# Side-chain edits in a minibinder against an AsnC/Lrp domain protein

The target is the transcription regulator AsnC/Lrp ligand binding domain-containing protein from Lentisphaerota.

Target sequence: MVTAFVLINLEDKDVRETGERLLELKGVAEVHAVAGEYDLVAVARVSANSELSELITDKIIHCPGVARTKTLFALQTYANLDLAKIFKVK

Starting binder sequence: MDELVRRFLELLADITDDPDELAEARAELERMLEAAGGDEDLEAMAFIEVMEDFANRKRAERRLQ

The two are predicted to dock like this:
Amino acid sequence: MVTAFVLINLEDKDVRETGERLLELKGVAEVHAVAGEYDLVAVARVSANSELSELITDKIIHCPGVARTKTLFALQTYANLDLAKIFKVK
Amino acid sequence: MDELVRRFLELLADITDDPDELAEARAELERMLEAAGGDEDLEAMAFIEVMEDFANRKRAERRLQ
């Protein structure tokens, strides 16, 4: 599992249309319309590093309406305890 | 390594067809891949960072026209 957060600014601020378009891409798990310096955050979750680079560089950056992207590559995830890790509840 | 660079250049060609820009981006990617030392996460980061920088720059140029 490879996760990345793609920070997106839009050319024409058509937030809904662009967000829905991005969500249709394979590997885009979530798209959030956010406040602040960026317009959207796309959460990419894929199985391989090559799949991540293809999704971002071949698909996301070419999505109509996207003006700029900045990708934050998730190196380590800290989360609530997974019940599968508690052998008693497996 | 050569296949990763080849794929990168194929995708970069959708952004620019300037031979000097293609050569510059290739050189930057190859330098970052060598520094990555085979680390798959660093290779993906390099691929994405160089491509994003060029795409962002080209889009900014178009908006000024």

All structures and changes in binding described here come from computation, and none has been measured.

## Helix 1 and helix 3 along the target helix

The first variant carries p.Arg7Ser in binder helix 1 and scores below the starting sequence, which remains the working design. Binder Arg7 lies against target Glu54 and forms a salt bridge with it, whereas the short, neutral serine holds no lasting contact. Binder Phe47 also loses touch with target Ser53, so the cost may extend beyond the charge pair.

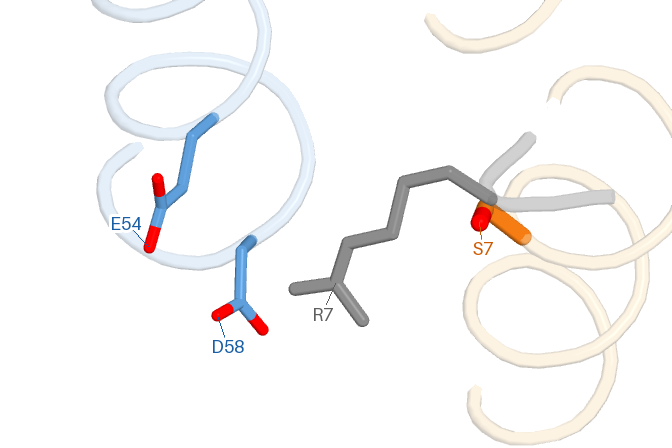
The p.Arg7Ser edit near target Glu54 and Asp58, with the old side chain in gray, the new one in orange and target residues in blue. Only one of the repeated predictions is pictured each time, with dashes for its possible hydrogen bonds; a bond that most other predictions lack is treated as absent in the text.

Combining p.Asp14Asn with p.Ala55Phe leaves predicted affinity about level, and neither edit is kept. Binder Asn14 removes a negative charge from beside target Asp58 and grazes target His62. In binder helix 3, Ala55 scarcely reaches target Ile61, while Phe55 rests against Ile61, Val66 and Ala67. Binder Arg59 trades its hydrogen bond to the target Ile61 backbone for a salt bridge with target Glu11. The added packing brings no net gain in this pairing.

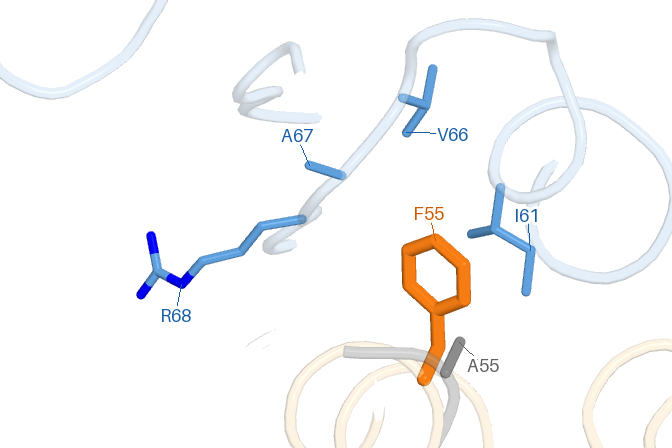
The p.Ala55Phe edit beside target Ile61, Val66, Ala67 and Arg68.

The variant with p.Leu11Ala and p.Ala55Ser underperforms the working design in silico. Binder Leu11 leans on target Asp58, which alanine can hardly reach, while Ser55 stays as marginal to target Ile61 as Ala55. Lost packing at position 11 is a plausible cause, although serine's weaker preference for helices could also contribute.

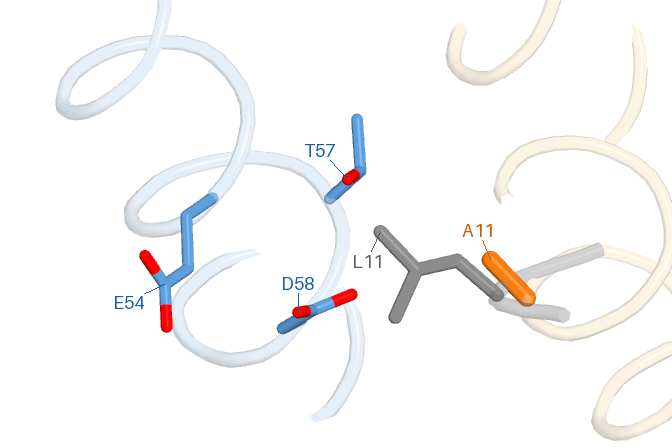
The p.Leu11Ala edit opposite target Glu54, Thr57 and Asp58.

Together, p.Asp14Gly and p.Met51Val are predicted to destabilize the complex. Binder Gly14 has no persistent partner, and Val51 still meets target Thr57 as methionine does. The losses lie elsewhere: binder Arg7 gives up its salt bridge to target Glu54, and binder Phe47 and Ile48 part from target Ser53 and Thr71, respectively. Glycine and valine both form helices poorly, so either might disturb how the binder sits.

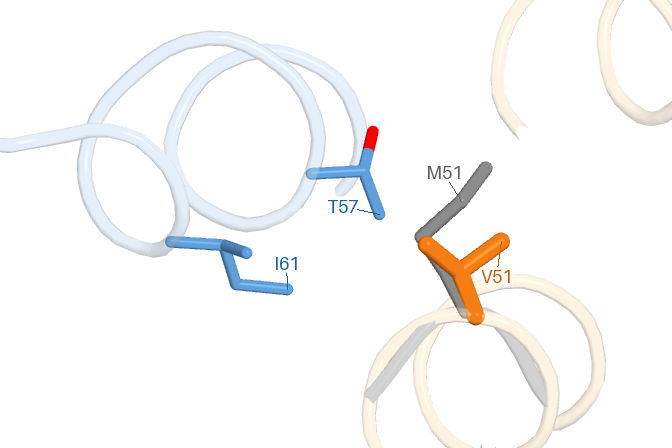
The p.Met51Val edit with target Thr57 and Ile61.

## Helix 3 and the target strand

With p.Asp41Tyr and p.Arg59Gly, the binder scores about the same as the working design, which stays in place. Binder Asp41 hydrogen-bonds to target Asn49; tyrosine instead lies against Asn49 and Leu75 and bonds to the target Ala74 backbone. Binder Gly59 gives up arginine's hydrogen bonds to the backbone of target Ile61 and Val66. A gain at one end of the helix may offset a loss at the other, or both edits may matter little.

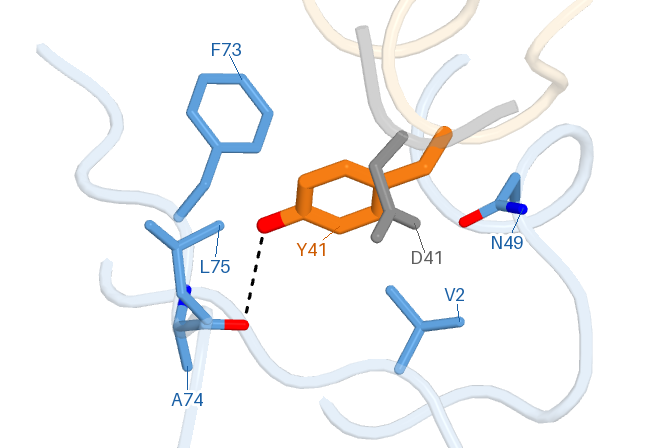
The p.Asp41Tyr edit among target Val2, Asn49, Phe73, Ala74 and Leu75.

Predicted affinity is far lower with p.Glu52Lys. Binder Glu52 lies along target Thr69, Lys70 and Thr71, hydrogen-bonding to both threonines and to the Thr71 backbone. Lysine cannot accept hydrogen bonds as a carboxylate does, and it would bring positive charge near target Lys70. The variant cannot be placed reliably on the target, so this explanation is inferred from the glutamate's contacts.

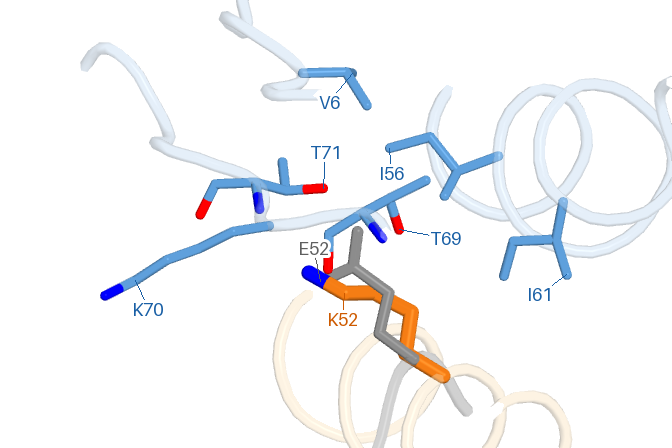
The p.Glu52Lys edit with target Thr69, Lys70, Thr71 and their neighbors.

Pairing p.Phe47Tyr with p.Glu52Arg is expected to hurt binding severely. Again, no dependable binding geometry emerges. Binder Phe47 normally sits against target Ser53 and Thr57, where an added hydroxyl might or might not fit. Given the lysine result, a positive residue at binder position 52 could account for the decline, leaving the tyrosine's own effect unknown.

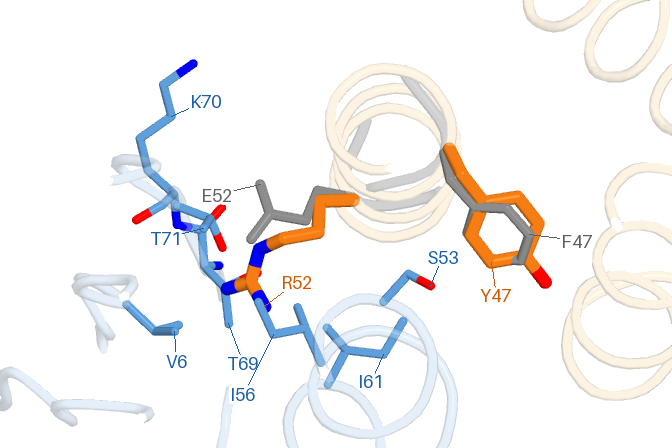
The p.Glu52Arg and p.Phe47Tyr edits laid onto the working design's pose, near target Ser53, Ile56, Thr69, Lys70 and Thr71.

A variant carrying p.Asp14Ser and p.Arg59Leu scores far below the working design. Binder Ser14 only brushes target His62. Binder Leu59 contacts target Ala67, but its hydrocarbon side chain cannot replace arginine's bonds to the target backbone. Binder Phe47 and Ile48 also lose target Ser53 and Thr71, respectively. Because the Gly59 variant sheds the same backbone bonds without a net penalty, their loss is probably only part of the explanation.

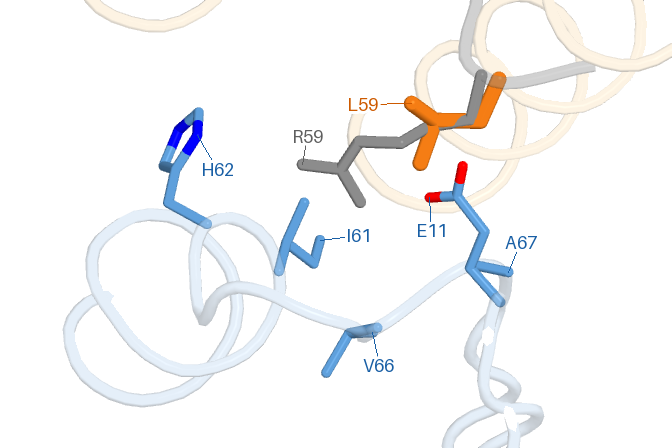
The p.Arg59Leu edit near target Glu11, Ile61, His62, Val66 and Ala67.

## Polar contacts at target Asp58, Asn49 and Thr71

On its own, p.Asp14Thr lowers predicted affinity. Threonine removes the like-charge pairing with target Asp58 but makes only glancing contact with target His62. Binder Arg59 gains contact with target Ala67, while binder Phe47 loses target Ser53. Neutralizing position 14 is evidently not enough, perhaps because a β-branched side chain suits the helix poorly and offers little in return.

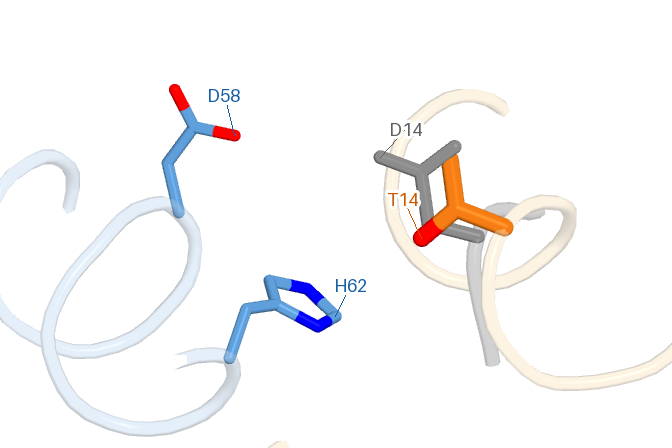
The p.Asp14Thr edit beside target Asp58 and His62.

The edit p.Glu40His makes no appreciable difference in silico and is not carried forward. Both residues hydrogen-bond to target Asn49 through the binder's backbone, which probably explains why the side chain can change. Binder Arg59 again picks up target Ala67, with no evident benefit.

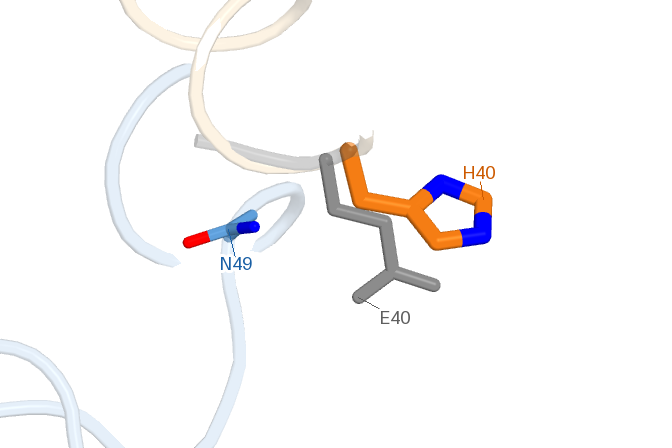
The p.Glu40His edit next to target Asn49.

Introducing p.Asp14Glu with p.Glu52Asp is predicted to destabilize the complex greatly. Both edits preserve charge, yet the variant has no trustworthy placement from which to read contacts. Aspartate is one methylene shorter than glutamate and may fail to reach target Thr69 and Thr71 from binder position 52. The longer acid at position 14 could also be repelled by target Asp58, and the two effects cannot be separated.

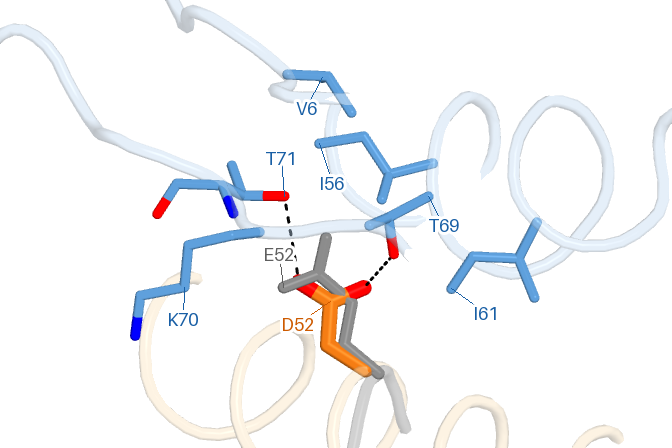
The p.Glu52Asp edit with target Ile56, Thr69, Lys70, Thr71 and nearby residues.

The p.Asp14Arg variant outperforms the working design in silico and takes its place. Where aspartate sets one negative charge beside another, binder Arg14 forms a salt bridge with target Asp58, hydrogen-bonds to its backbone and lies against target His62. This single edit isolates the benefit. Comparison with threonine suggests that the gain comes from a long, positive side chain turning repulsion into attraction.

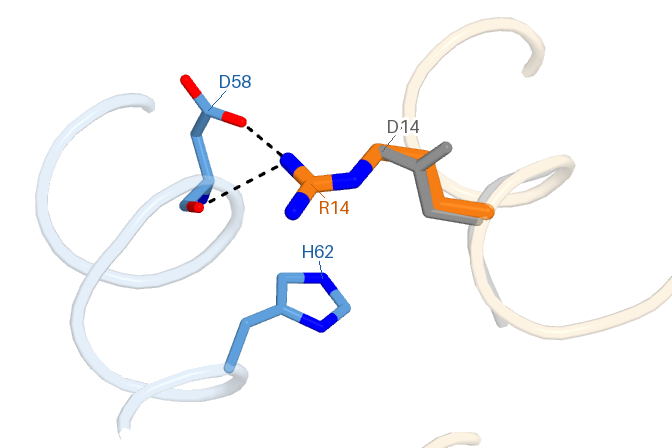
The p.Asp14Arg edit facing target Asp58 and His62.

## The ends of helix 3

Added to the Arg14 working design, p.Ala55Glu gives much lower predicted affinity. Unlike alanine, binder Glu55 makes full contact with target Ile61 and hydrogen-bonds to target His62, and binder Arg59 gains bonds to target His62 and the Val66 backbone. However, binder Arg14 loses both its His62 contact and its bond to the target Asp58 backbone, and binder Arg7 loses its salt bridge to target Glu54. The new interactions appear to compete with more valuable ones made by helix 1.

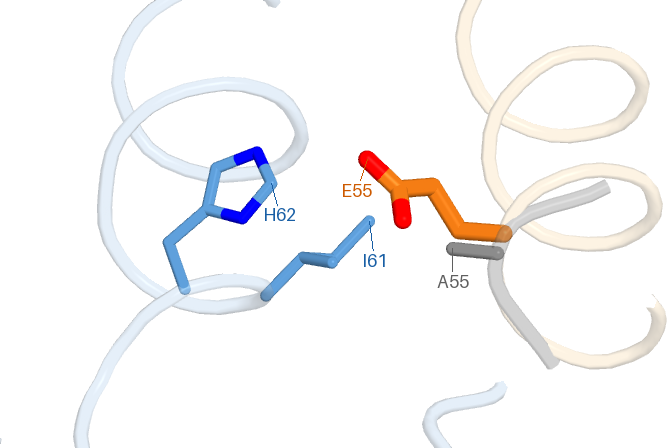
The p.Ala55Glu edit beside target Ile61 and His62.

The combination of p.Ala44Thr and p.Arg59Lys is predicted to stabilize the complex, and both edits join Arg14 in the working design. Binder Thr44 keeps alanine's contact with target Asn49 and adds a hydrogen bond, as its hydroxyl allows. Binder Lys59 retains the target Ile61 backbone bond and Ala67 contact that arginine makes in this background, and also bonds to the Val66 backbone. Target Phe73 gains contact with binder Asp41 while losing binder Ile48. Either edit, or both, could supply the improvement.

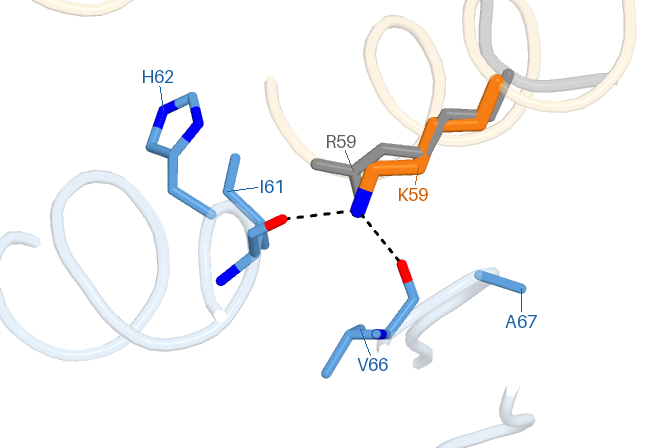
The p.Arg59Lys edit with target Ile61, His62, Val66 and Ala67.

## The target surface from Asn49 to Asp58

The variant with p.Glu10Arg and p.Phe47His scores below this updated working design. Neither residue at binder position 10 engages the target steadily. The smaller, more polar His47 only skims target Ser53 and Thr57, which phenylalanine covers. Binder Arg7 also loses its packing against target Glu54 and a salt bridge that it now makes with Asp58. The contacts point to position 47 as the likelier cause.

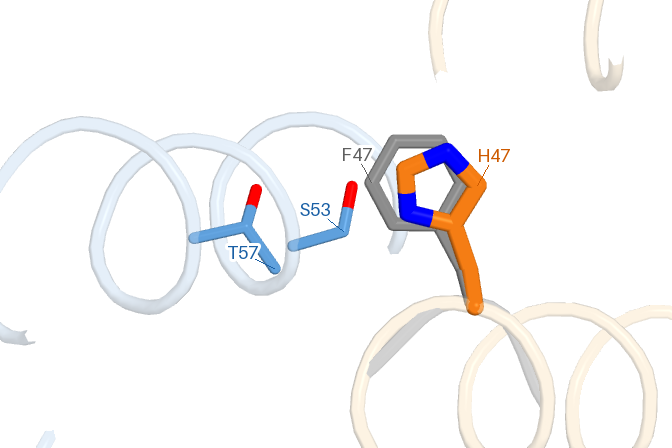
The p.Phe47His edit over target Ser53 and Thr57.

Predicted binding is essentially unchanged by p.Leu11Arg, so leucine stays. In place of leucine's contact with target Asp58, binder Arg11 lies along target Glu54 and hydrogen-bonds to Thr57 and the Ser53 backbone. Meanwhile, binder Arg7 loses its salt bridges to target Glu54 and Asp58. The arginines, one helical turn apart, seem to compete for the same patch.

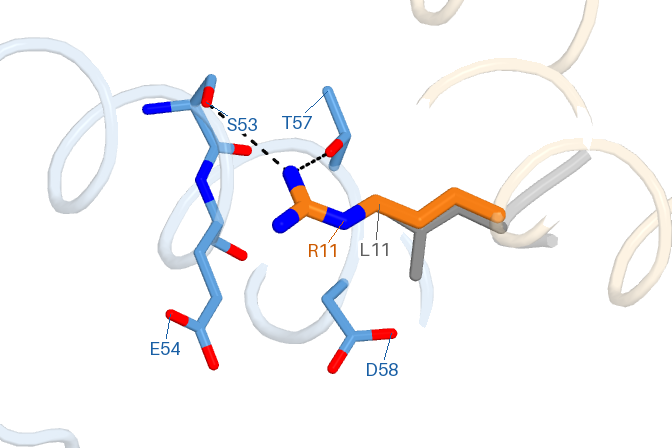
The p.Leu11Arg edit near target Ser53, Glu54, Thr57 and Asp58.

Making p.Glu10Arg and p.Leu11Arg together is expected neither to help nor to hurt, and the pair is not adopted. Binder Arg11 again meets target Glu54 and Thr57 as binder Arg7 loses its salt bridges, and Arg10 finds no regular partner. Position 10 thus appears to matter little, which supports attributing the earlier decline to His47.

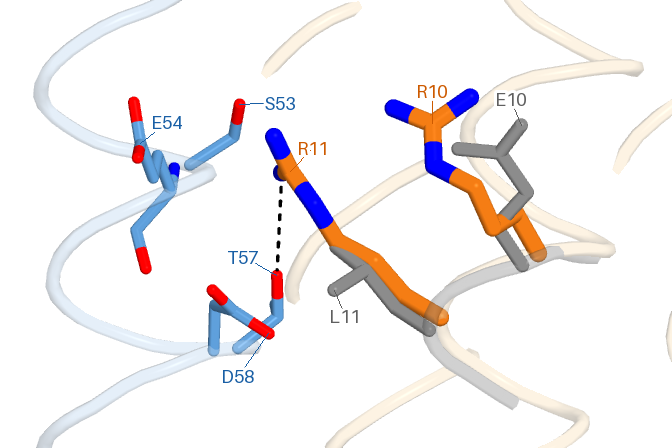
The p.Leu11Arg and p.Glu10Arg edits with target Ser53, Glu54, Thr57 and Asp58.

The p.Asp41Asn variant scores on a par with the working design and does not replace it. Acid and amide alike hydrogen-bond to target Asn49 and touch target Phe73, suggesting that binder position 41 needs no charge. Binder Arg7 loses its packing against target Glu54 without apparent cost.

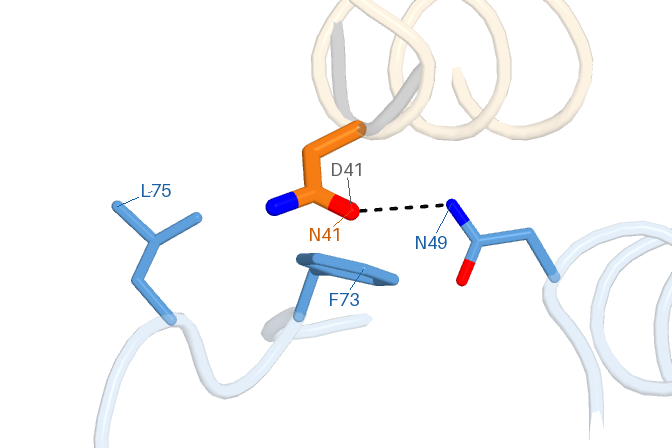
The p.Asp41Asn edit among target Asn49, Phe73 and Leu75.

## The whole interface

The best design overall carries p.Asp14Arg, p.Ala44Thr and p.Arg59Lys. It scores far above the starting binder, and its interface is predicted with confidence.

Final binder sequence: MDELVRRFLELLARITDDPDELAEARAELERMLEAAGGDEDLETMAFIEVMEDFANRKKAERRLQ

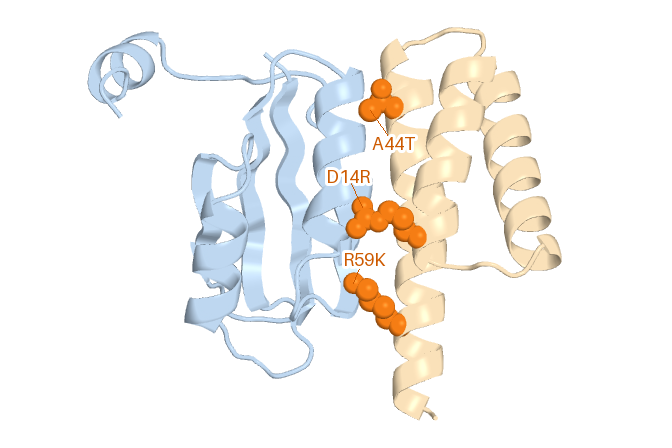
The final complex, with the target in pale blue, the binder in pale orange and side chains that differ from the start as orange spheres.

The predictions favor a binder that keeps glutamate at position 52, bonded to Thr69 and Thr71 of the target strand. Around it, hydrophobic binder residues cover the target: Phe47 on Ser53 and Thr57, Met51 on Thr57, Met45 on Phe73, and Ile48 among Leu52, Ser53, Ile56 and Thr71. Binder Met45 and Ile48 are never edited, so their importance is inferred from contacts alone, as is that of Ile15 and Asn56.

Opposite the target's acidic Glu54 and Asp58, the predictions favor arginines at binder positions 7 and 14, with a large side chain at 11. Toward the ends of helix 3, they favor the pairing of Thr44, bonding to target Asn49, with Lys59, bonding to the backbone of target Ile61 and Val66. Binder positions 10, 40 and 41 appear tolerant of the substitutions tried.

The predictions argue against reversing the charge of binder Glu52 or placing glutamate at 55. Less directly, because paired edits supply the evidence, they discourage shortening Glu52, trimming Leu11 or Phe47, and putting leucine at 59. A new contact is expected to help most when the existing ones survive alongside it.